Designing an antibody Fv against a HicA family toxin

The target is a bacterial HicA family toxin from a type II toxin-antitoxin system. The site is mostly loop, and brings the N-terminal segment together with a loop from the middle of the chain and the acidic C-terminal end.

Target sequence: MRMPRDISGSELTKLLNKFGYVSIRQTGSHIRLTTQQNGEHSITIPYHNPLRVGTLSAILADVANHLGFTKDELMRKLFEE

Starting Fv: VH: QVQLQESGPGLVKPSETLSLTCTVSGFSVDTRLLHWVRQAPGKGLEWLGVIYADGDIYYNTPFTSRLTISVDTSKNQFSLKLSSVTAADTAVYYCARERVNYLDHWGQGTLVTVSS VL: EIVLTQSPDFQSVTPKEKVTITCRASQSVDNDLHWYQQKPDQSPKLLIKHASTLQSGIPSRFSGSGSGTDFTLTINSLEAEDAATYYCQQGWSDLYTFGQGTKLEIK

Computed backbone of the complex, before any changes:
Amino acid sequence: MRMPRDISGSELTKLLNKFGYVSIRQTGSHIRLTTQQNGEHSITIPYHNPLRVGTLSAILADVANHLGFTKDELMRKLFEE
Amino acid sequence: QVQLQESGPGLVKPSETLSLTCTVSGFSVDTRLLHWVRQAPGKGLEWLGVIYADGDIYYNTPFTSRLTISVDTSKNQFSLKLSSVTAADTAVYYCARERVNYLDHWGQGTLVTVSS
Amino acid sequence: EIVLTQSPDFQSVTPKEKVTITCRASQSVDNDLHWYQQKPDQSPKLLIKHASTLQSGIPSRFSGSGSGTDFTLTINSLEAEDAATYYCQQGWSDLYTFGQGTKLEIK
Repeated sequence: MRMPRDISGSELTKLLNKFGYVSIRQTGSHIRLTTQQNGEHSITIPYHNPLRVGTLSAILADVANHLGFTKDELMRKLFEE
Repeated sequence: QVQLQESGPGLVKPSETLSLTCTVSGFSVDTRLLHWVRQAPGKGLEWLGVIYADGDIYYNTPFTSRLTISVDTSKNQFSLKLSSVTAADTAVYYCARERVNYLDHWGQGTLVTVSS
Repeated sequence: EIVLTQSPDFQSVTPKEKVTITCRASQSVDNDLHWYQQKPDQSPKLLIKHASTLQSGIPSRFSGSGSGTDFTLTINSLEAEDAATYYCQQGWSDLYTFGQGTKLEIK
């Protein structure tokens, strides 16, 4: 699928909850999430509305690599299911 | 509850400007991509353009010289202006909201007739 | 411009029959192909998103398949209320396009 243009940082945080990502720290500009699924992994999501396409793509690639998905598989699980 | 509703004059004279407003509720206009689509009587759907949440705008190619889309965040509205109208611009005009490359909610539509 | 060509333009169908409508894109749209139903004097209603994902509240007799350039909408057992015009839409480009529509009537 085409990289979505309408996903905010807060929406991405909610979507990633299905893979065990939970907020452990929040600043005025970023949210720090961590998961224990497939091992411990932490990511930082900017408070942007919407997220820039490059930023969204990089976050999804990092998450997909950790979980053992392709980025396309992860996108399907987050945005189509 | 997400709702979109088109409003504006139902009759516009040839060569004048067609002006419509879409009022939205259940979300803020600056959080979603918002589209205009029209349908001439008995014809198919024609995409007119989109305004992005960050203010970027894309118009369908035949309309780039006549079409203006704008947003008013304080009123939670977005608008369409189509200049120099002819009878070919007679249509039902819809506003619609995008989610992840598809249009999930549509207004009820408003008929605009271009006639002397 | 990405052109979407639907087939057929019109079909008269008996209730409980299986109906297949196709949409062909002039270039790949990946899975950003969506289907809408429009009943007379109503707004379009989203049926299928991303080629095959059923929208919430849509009956399971509707299904979608395909990727790239060739897509299909299927109604497994047509009901009288399914008489409508059906449109495909691509969301791959910044400039969206619709197919020309397929009108279904009940015999």

Numbering runs sequentially along each chain, with no antibody scheme applied. Binder residues are marked heavy or light, and unmarked residues belong to the target. Every structure and binding outcome here is a model's prediction, and none has been measured.

At the start, the light chain mainly meets M1, R2 and E80, while the heavy chain also reaches R2 and covers P4, R5, D6 and E11. Each mutant is made from, and compared with, the best design so far, called the incumbent.

Mutant 1. Heavy R32→Y in CDR-H1 and light D30→I in CDR-L1 together make the design much less likely to bind, by the model. In the incumbent, the arginine forms a salt bridge with E11 and the aspartate hydrogen-bonds to the M1 backbone. Tyrosine lacks the charge, and an isoleucine side chain cannot hydrogen-bond. The mutant has no reliable docked position, and either change could be responsible. Neither is kept.

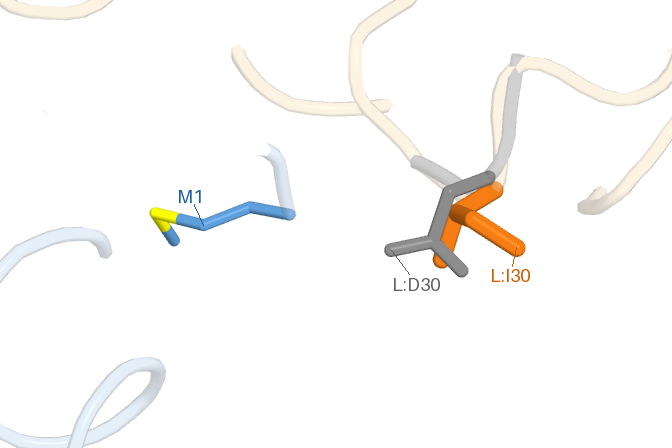
Light D30→I near M1, overlaid on the incumbent's pose, with the old side chain gray, the new one orange and the target blue. Dashes in these pictures mark polar contacts in a single prediction; only those that persist from model to model count as bonds in the text.

Mutant 2. With heavy E98→K in CDR-H3 and light D32→V in CDR-L1, predicted binding is sharply reduced. Heavy E98 sits close to the like-charged D6, so a lysine looks reasonable on paper. However, light D32 lies against M1 and hydrogen-bonds to the R2 backbone, a bond that valine's side chain cannot make. The model settles on no clear complex, and the effects cannot be separated. The pair is dropped.

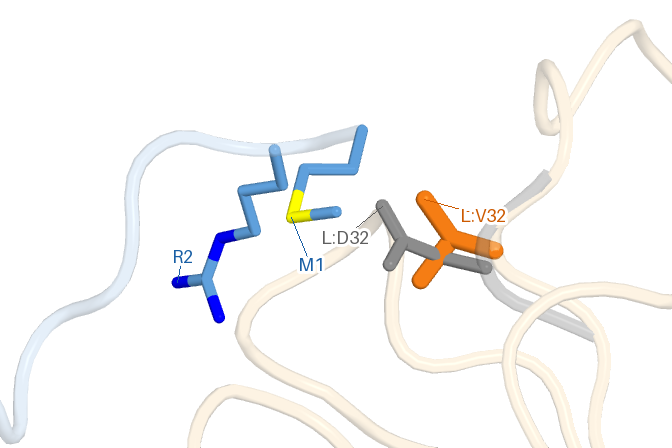
Light D32→V beside M1 and R2, superimposed on the incumbent's pose.

Mutant 3. Heavy D30→K in CDR-H1 leaves predicted binding essentially unchanged. Either side chain only grazes N49, which probably explains why a charge reversal is tolerated. Nearby, heavy R32 gains a salt bridge with D6, without any evident benefit. The incumbent stays.

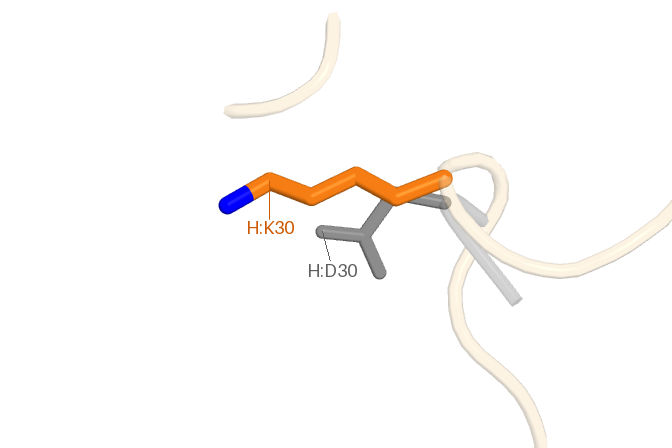
Heavy D30→K, with no target residue near enough to draw.

Mutant 4. Light H50→R in CDR-L2 ranks lower and is discarded. The histidine rests against M1 and E80. Arginine might be expected to pair with that glutamate, but the mutant cannot be placed with confidence. One reading is that a compact ring fits this spot better than a long, flexible cation.

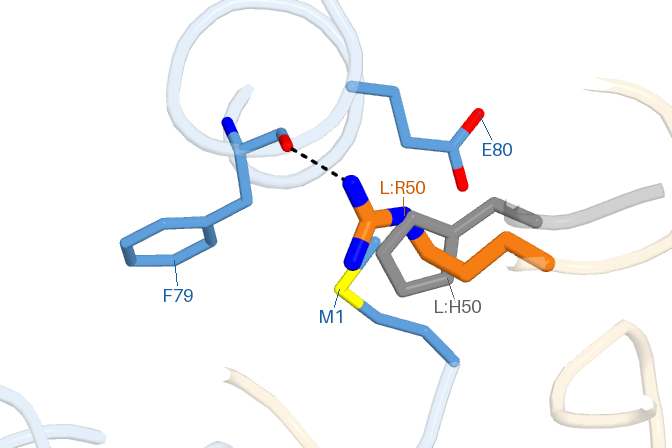
Light H50→R with M1, F79 and E80.

Mutant 5. Heavy L33→H in CDR-H1 is predicted to be very harmful. Leucine packs against R5 and D6, whereas the histidine mutant gives no dependable interface to inspect. Even beside charged residues, a nonpolar side chain can fit well against their carbon atoms, and a polar aromatic ring may spoil that fit. The incumbent keeps its leucine.

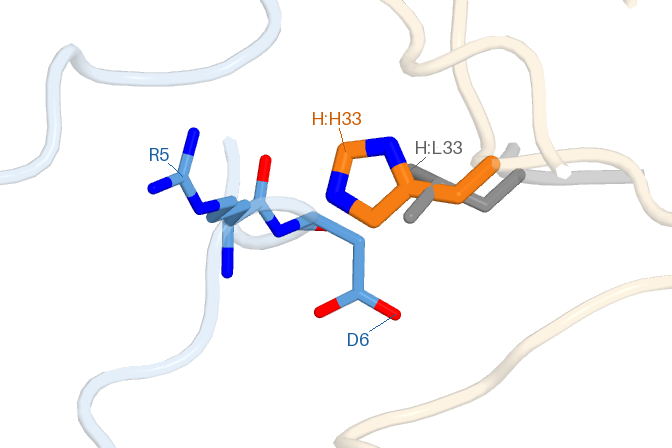
Heavy L33→H next to R5 and D6.

Mutant 6. Light W92→E in CDR-L3 reduces predicted binding. Tryptophan lies against M1 and R2, and its backbone hydrogen-bonds to R2. Glutamate bonds to the R2 backbone, and heavy N101 gains a hydrogen bond to R2, but the packing is gone and the new acid forms no salt bridge. These polar contacts apparently do not make up for the broad indole surface, and the change is dropped.

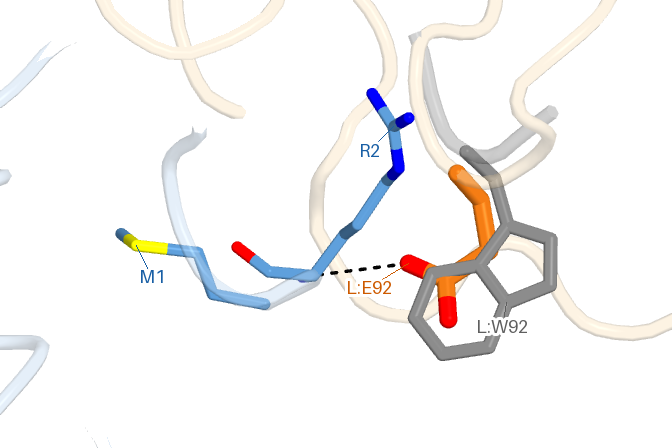
Light W92→E alongside M1 and R2.

Mutant 7. Light D32→E is predicted to be harmless, though no improvement. The longer acid preserves the hydrogen bond to the R2 backbone and shifts its packing from M1 to R2. Elsewhere, light D30 gains a salt bridge with R76, heavy R99 bonds to the D6 backbone, and the light G91 backbone bonds to R2. Added contacts need not lift a design's rank, and the incumbent stands.

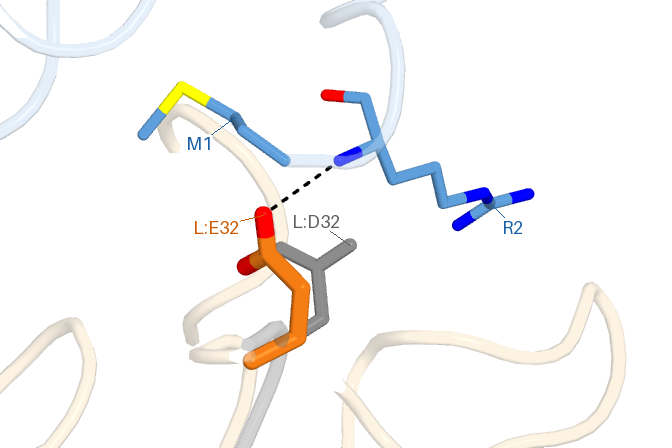
Light D32→E with M1 and R2.

Mutant 8. Combining heavy L33→I with light W92→Q gives about the same rank as the incumbent. Isoleucine maintains the packing against R5 and D6, while glutamine only brushes R2. Heavy D54 and heavy D56 gain salt bridges with R5, and heavy R99 bonds to the D6 backbone. Gains on the heavy side may offset the loss of the indole, although neither change is tested alone. Neither is carried forward.

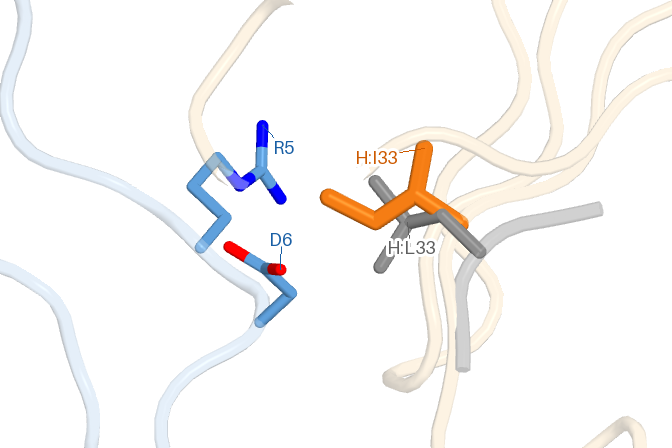
Heavy L33→I beside R5 and D6.

Mutant 9. Heavy R99→Y in CDR-H3, paired with light W92→E, is less likely to bind, by the model. The arginine's salt bridges with D6 and E11 give way to tyrosine packing against I7, and the glutamate hardly reaches R2. Since light W92→E ranks lower by itself, the drop cannot be pinned on the tyrosine. The pair is rejected.

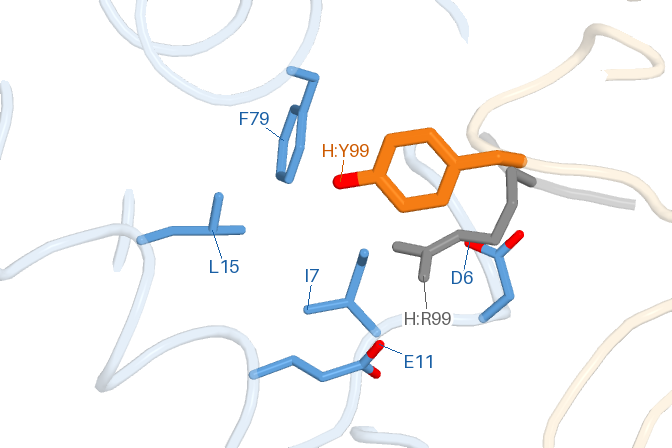
Heavy R99→Y among D6, I7, E11, L15 and F79.

Mutant 10. Light S93→E in CDR-L3 is predicted to be harmful and is not kept. Serine and glutamate alike make only marginal contact with R2, so the added charge finds no partner. Elsewhere, light K49 and light T53 come to rest against E80, with the threonine also hydrogen-bonding to it. These contacts do not explain the decline.

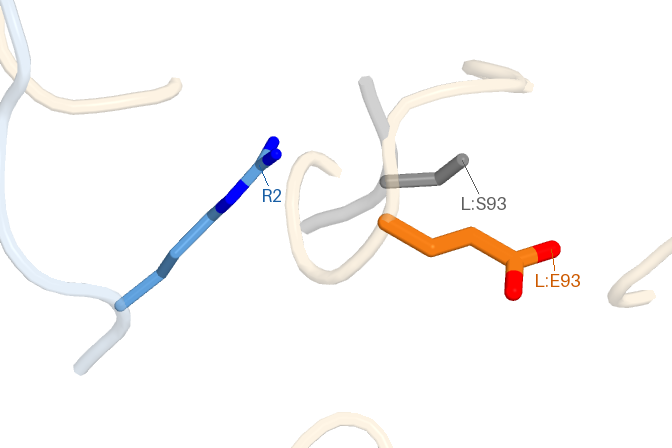
Light S93→E near R2.

Mutant 11. When heavy T31→S in CDR-H1 accompanies heavy R99→Y, predicted binding is about unchanged. The threonine skims N49, and the serine skims D6 instead. Tyrosine again trades the salt bridges for contact with I7, while heavy N101 stops packing against R2. Aromatic packing therefore seems able to stand in for the charge pairing, at least alongside this serine. The incumbent remains.

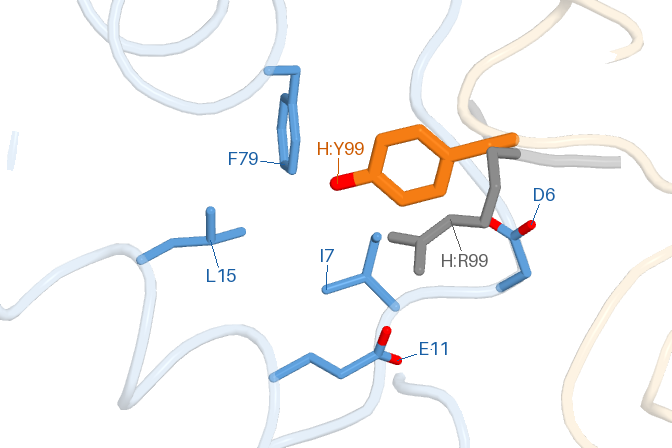
Heavy R99→Y shown with D6, I7, E11, L15 and F79.

Mutant 12. Heavy T31→N plus heavy R99→L ranks far lower and is set aside. Leucine cannot form the arginine's salt bridges with D6 and E11, and it may be too short to pack as tyrosine does. That is only an inference, because the mutant's placement is uncertain and the asparagine, replacing a threonine at the fringe near N49, could also contribute.

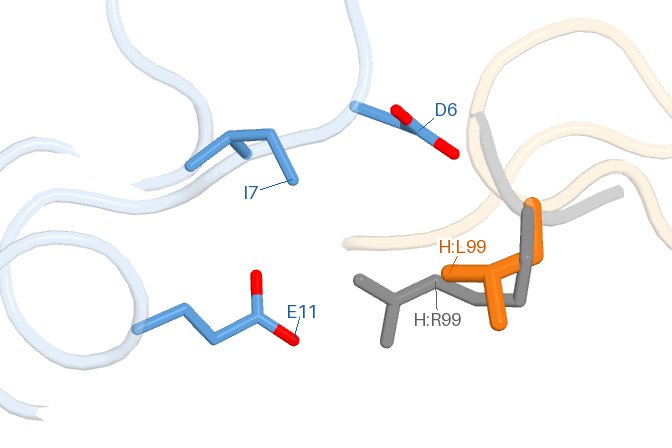
Heavy R99→L near D6, I7 and E11.

Mutant 13. Heavy L33→P greatly improves predicted binding, and this mutant becomes the incumbent. Proline packs against R5 and D6 just as leucine does. Around it, heavy D54 and heavy D56 gain salt bridges with R5 and heavy N101 gains a hydrogen bond to R2, while heavy R32 loses its bridge with E11. Proline restricts the backbone and may hold CDR-H1 in a shape that seats the neighboring loops well. The R5 bridges also appear in mutant 8 with no net gain, so they may not be the whole explanation.

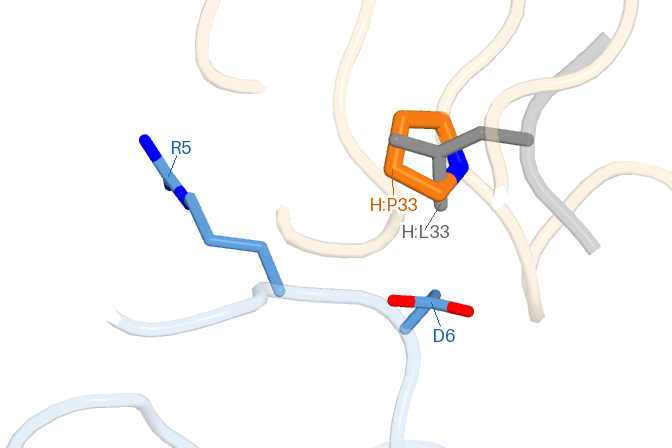
Heavy L33→P with R5 and D6.

Mutant 14. Light T53→K in CDR-L2 is predicted to be helpful and joins the proline in the incumbent. Before the change, the threonine hydrogen-bonds to the E80 backbone, and afterward the lysine lies against E80. A positive charge plausibly suits the acidic end formed by E80 and E81, although no salt bridge is seen.

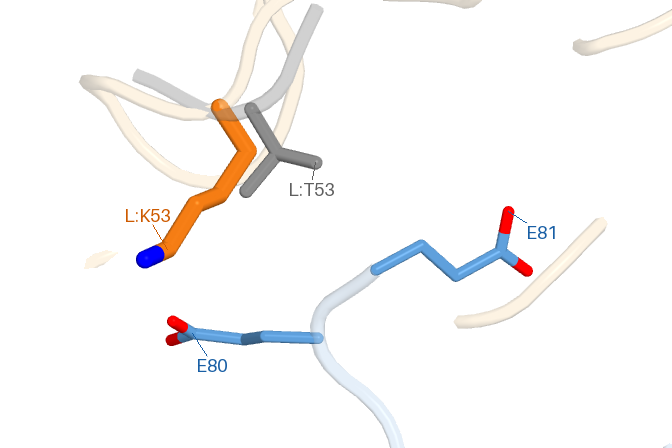
Light T53→K beside E80 and E81.

Mutant 15. Heavy Y52→E in CDR-H2 ranks level with the incumbent. Tyrosine hydrogen-bonds to R2 and leans on R5, whereas glutamate forms a salt bridge with R2. The backbone hydrogen bond from light G91 to R2 also disappears. It looks like an even trade, and the incumbent is retained.

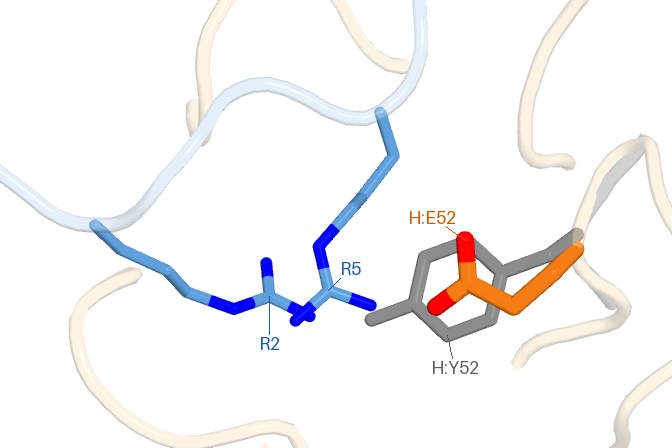
Heavy Y52→E near R2 and R5.

Mutant 16. Heavy R99→N together with light D32→M is far less likely to bind, by the model. Asparagine removes the charge that pairs with D6 and E11, and methionine removes the carboxylate at a position that bonds to the R2 backbone. No trustworthy complex emerges, so either loss or both may matter. Both changes are discarded.

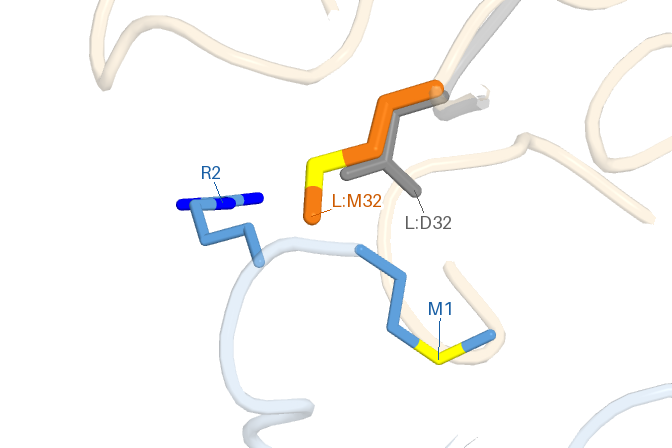
Light D32→M with M1 and R2, laid over the incumbent's pose.

Mutant 17. Heavy Y52→E with heavy Y58→K, both in CDR-H2, ranks higher and becomes the incumbent. Here the glutamate only grazes R2 and R5, and neither tyrosine nor lysine at heavy position 58 holds a steady target contact. The light G91 bond to R2 is again lost. Comparison with mutant 15 points to the lysine as the difference, at least with the glutamate present, but the contacts do not show why.

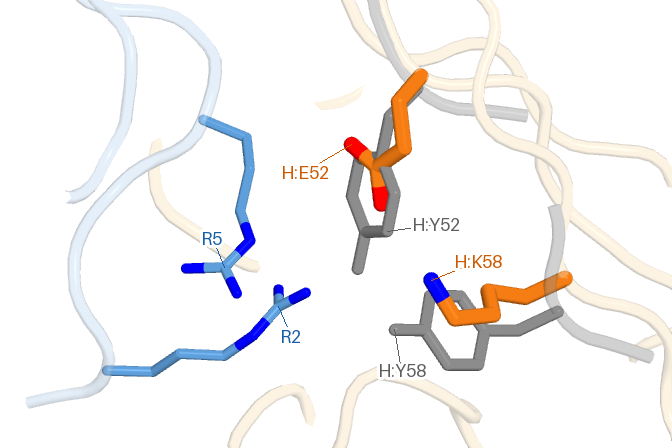
Heavy Y52→E and heavy Y58→K with R2 and R5.

Mutant 17 is the best design overall and ranks far higher than the start. It carries heavy L33→P, heavy Y52→E, heavy Y58→K and light T53→K, and its interface is predicted with confidence.

Final Fv: VH: QVQLQESGPGLVKPSETLSLTCTVSGFSVDTRPLHWVRQAPGKGLEWLGVIEADGDIKYNTPFTSRLTISVDTSKNQFSLKLSSVTAADTAVYYCARERVNYLDHWGQGTLVTVSS VL: EIVLTQSPDFQSVTPKEKVTITCRASQSVDNDLHWYQQKPDQSPKLLIKHASKLQSGIPSRFSGSGSGTDFTLTINSLEAEDAATYYCQQGWSDLYTFGQGTKLEIK

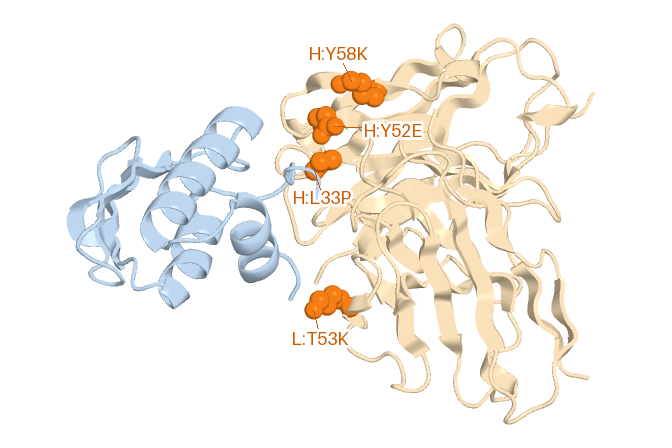
The whole final complex, with the target pale blue, the binder pale orange and side chains that differ from the start as orange spheres.

The predictions favor a binder that surrounds the target's N-terminal segment with both packing and polar contacts. On the light chain, that means rings at light W92, against M1 and R2, and at light H50, against M1 and E80. Aspartate or glutamate suits light position 32, where it bonds to the R2 backbone. Light D30 bonds to the M1 backbone, light D94 pairs with R2 and R5, and lysine is favored at light position 53 beside the acidic C-terminus.

On the heavy chain, the clearest preference is proline at position 33, against R5 and D6. In the final model, heavy E98 and heavy N101 engage R2, heavy R32 pairs with D6, and heavy V100 sits against the nonpolar M1, P4 and F79. Heavy position 99 suits arginine for D6 and E11, with tyrosine a possible alternative. Heavy E52 with heavy K58 is favored as a pair, despite little direct contact.

The predictions argue against histidine at heavy 33, arginine at light 50 and glutamate at light 92 or light 93. Nonpolar replacements for light D30 or light D32, leucine or asparagine at heavy 99, heavy R32→Y and heavy E98→K are also suspect, though each appears only alongside another change. An opposite charge nearby on the target is not enough to expect better binding, especially when the change gives up existing packing.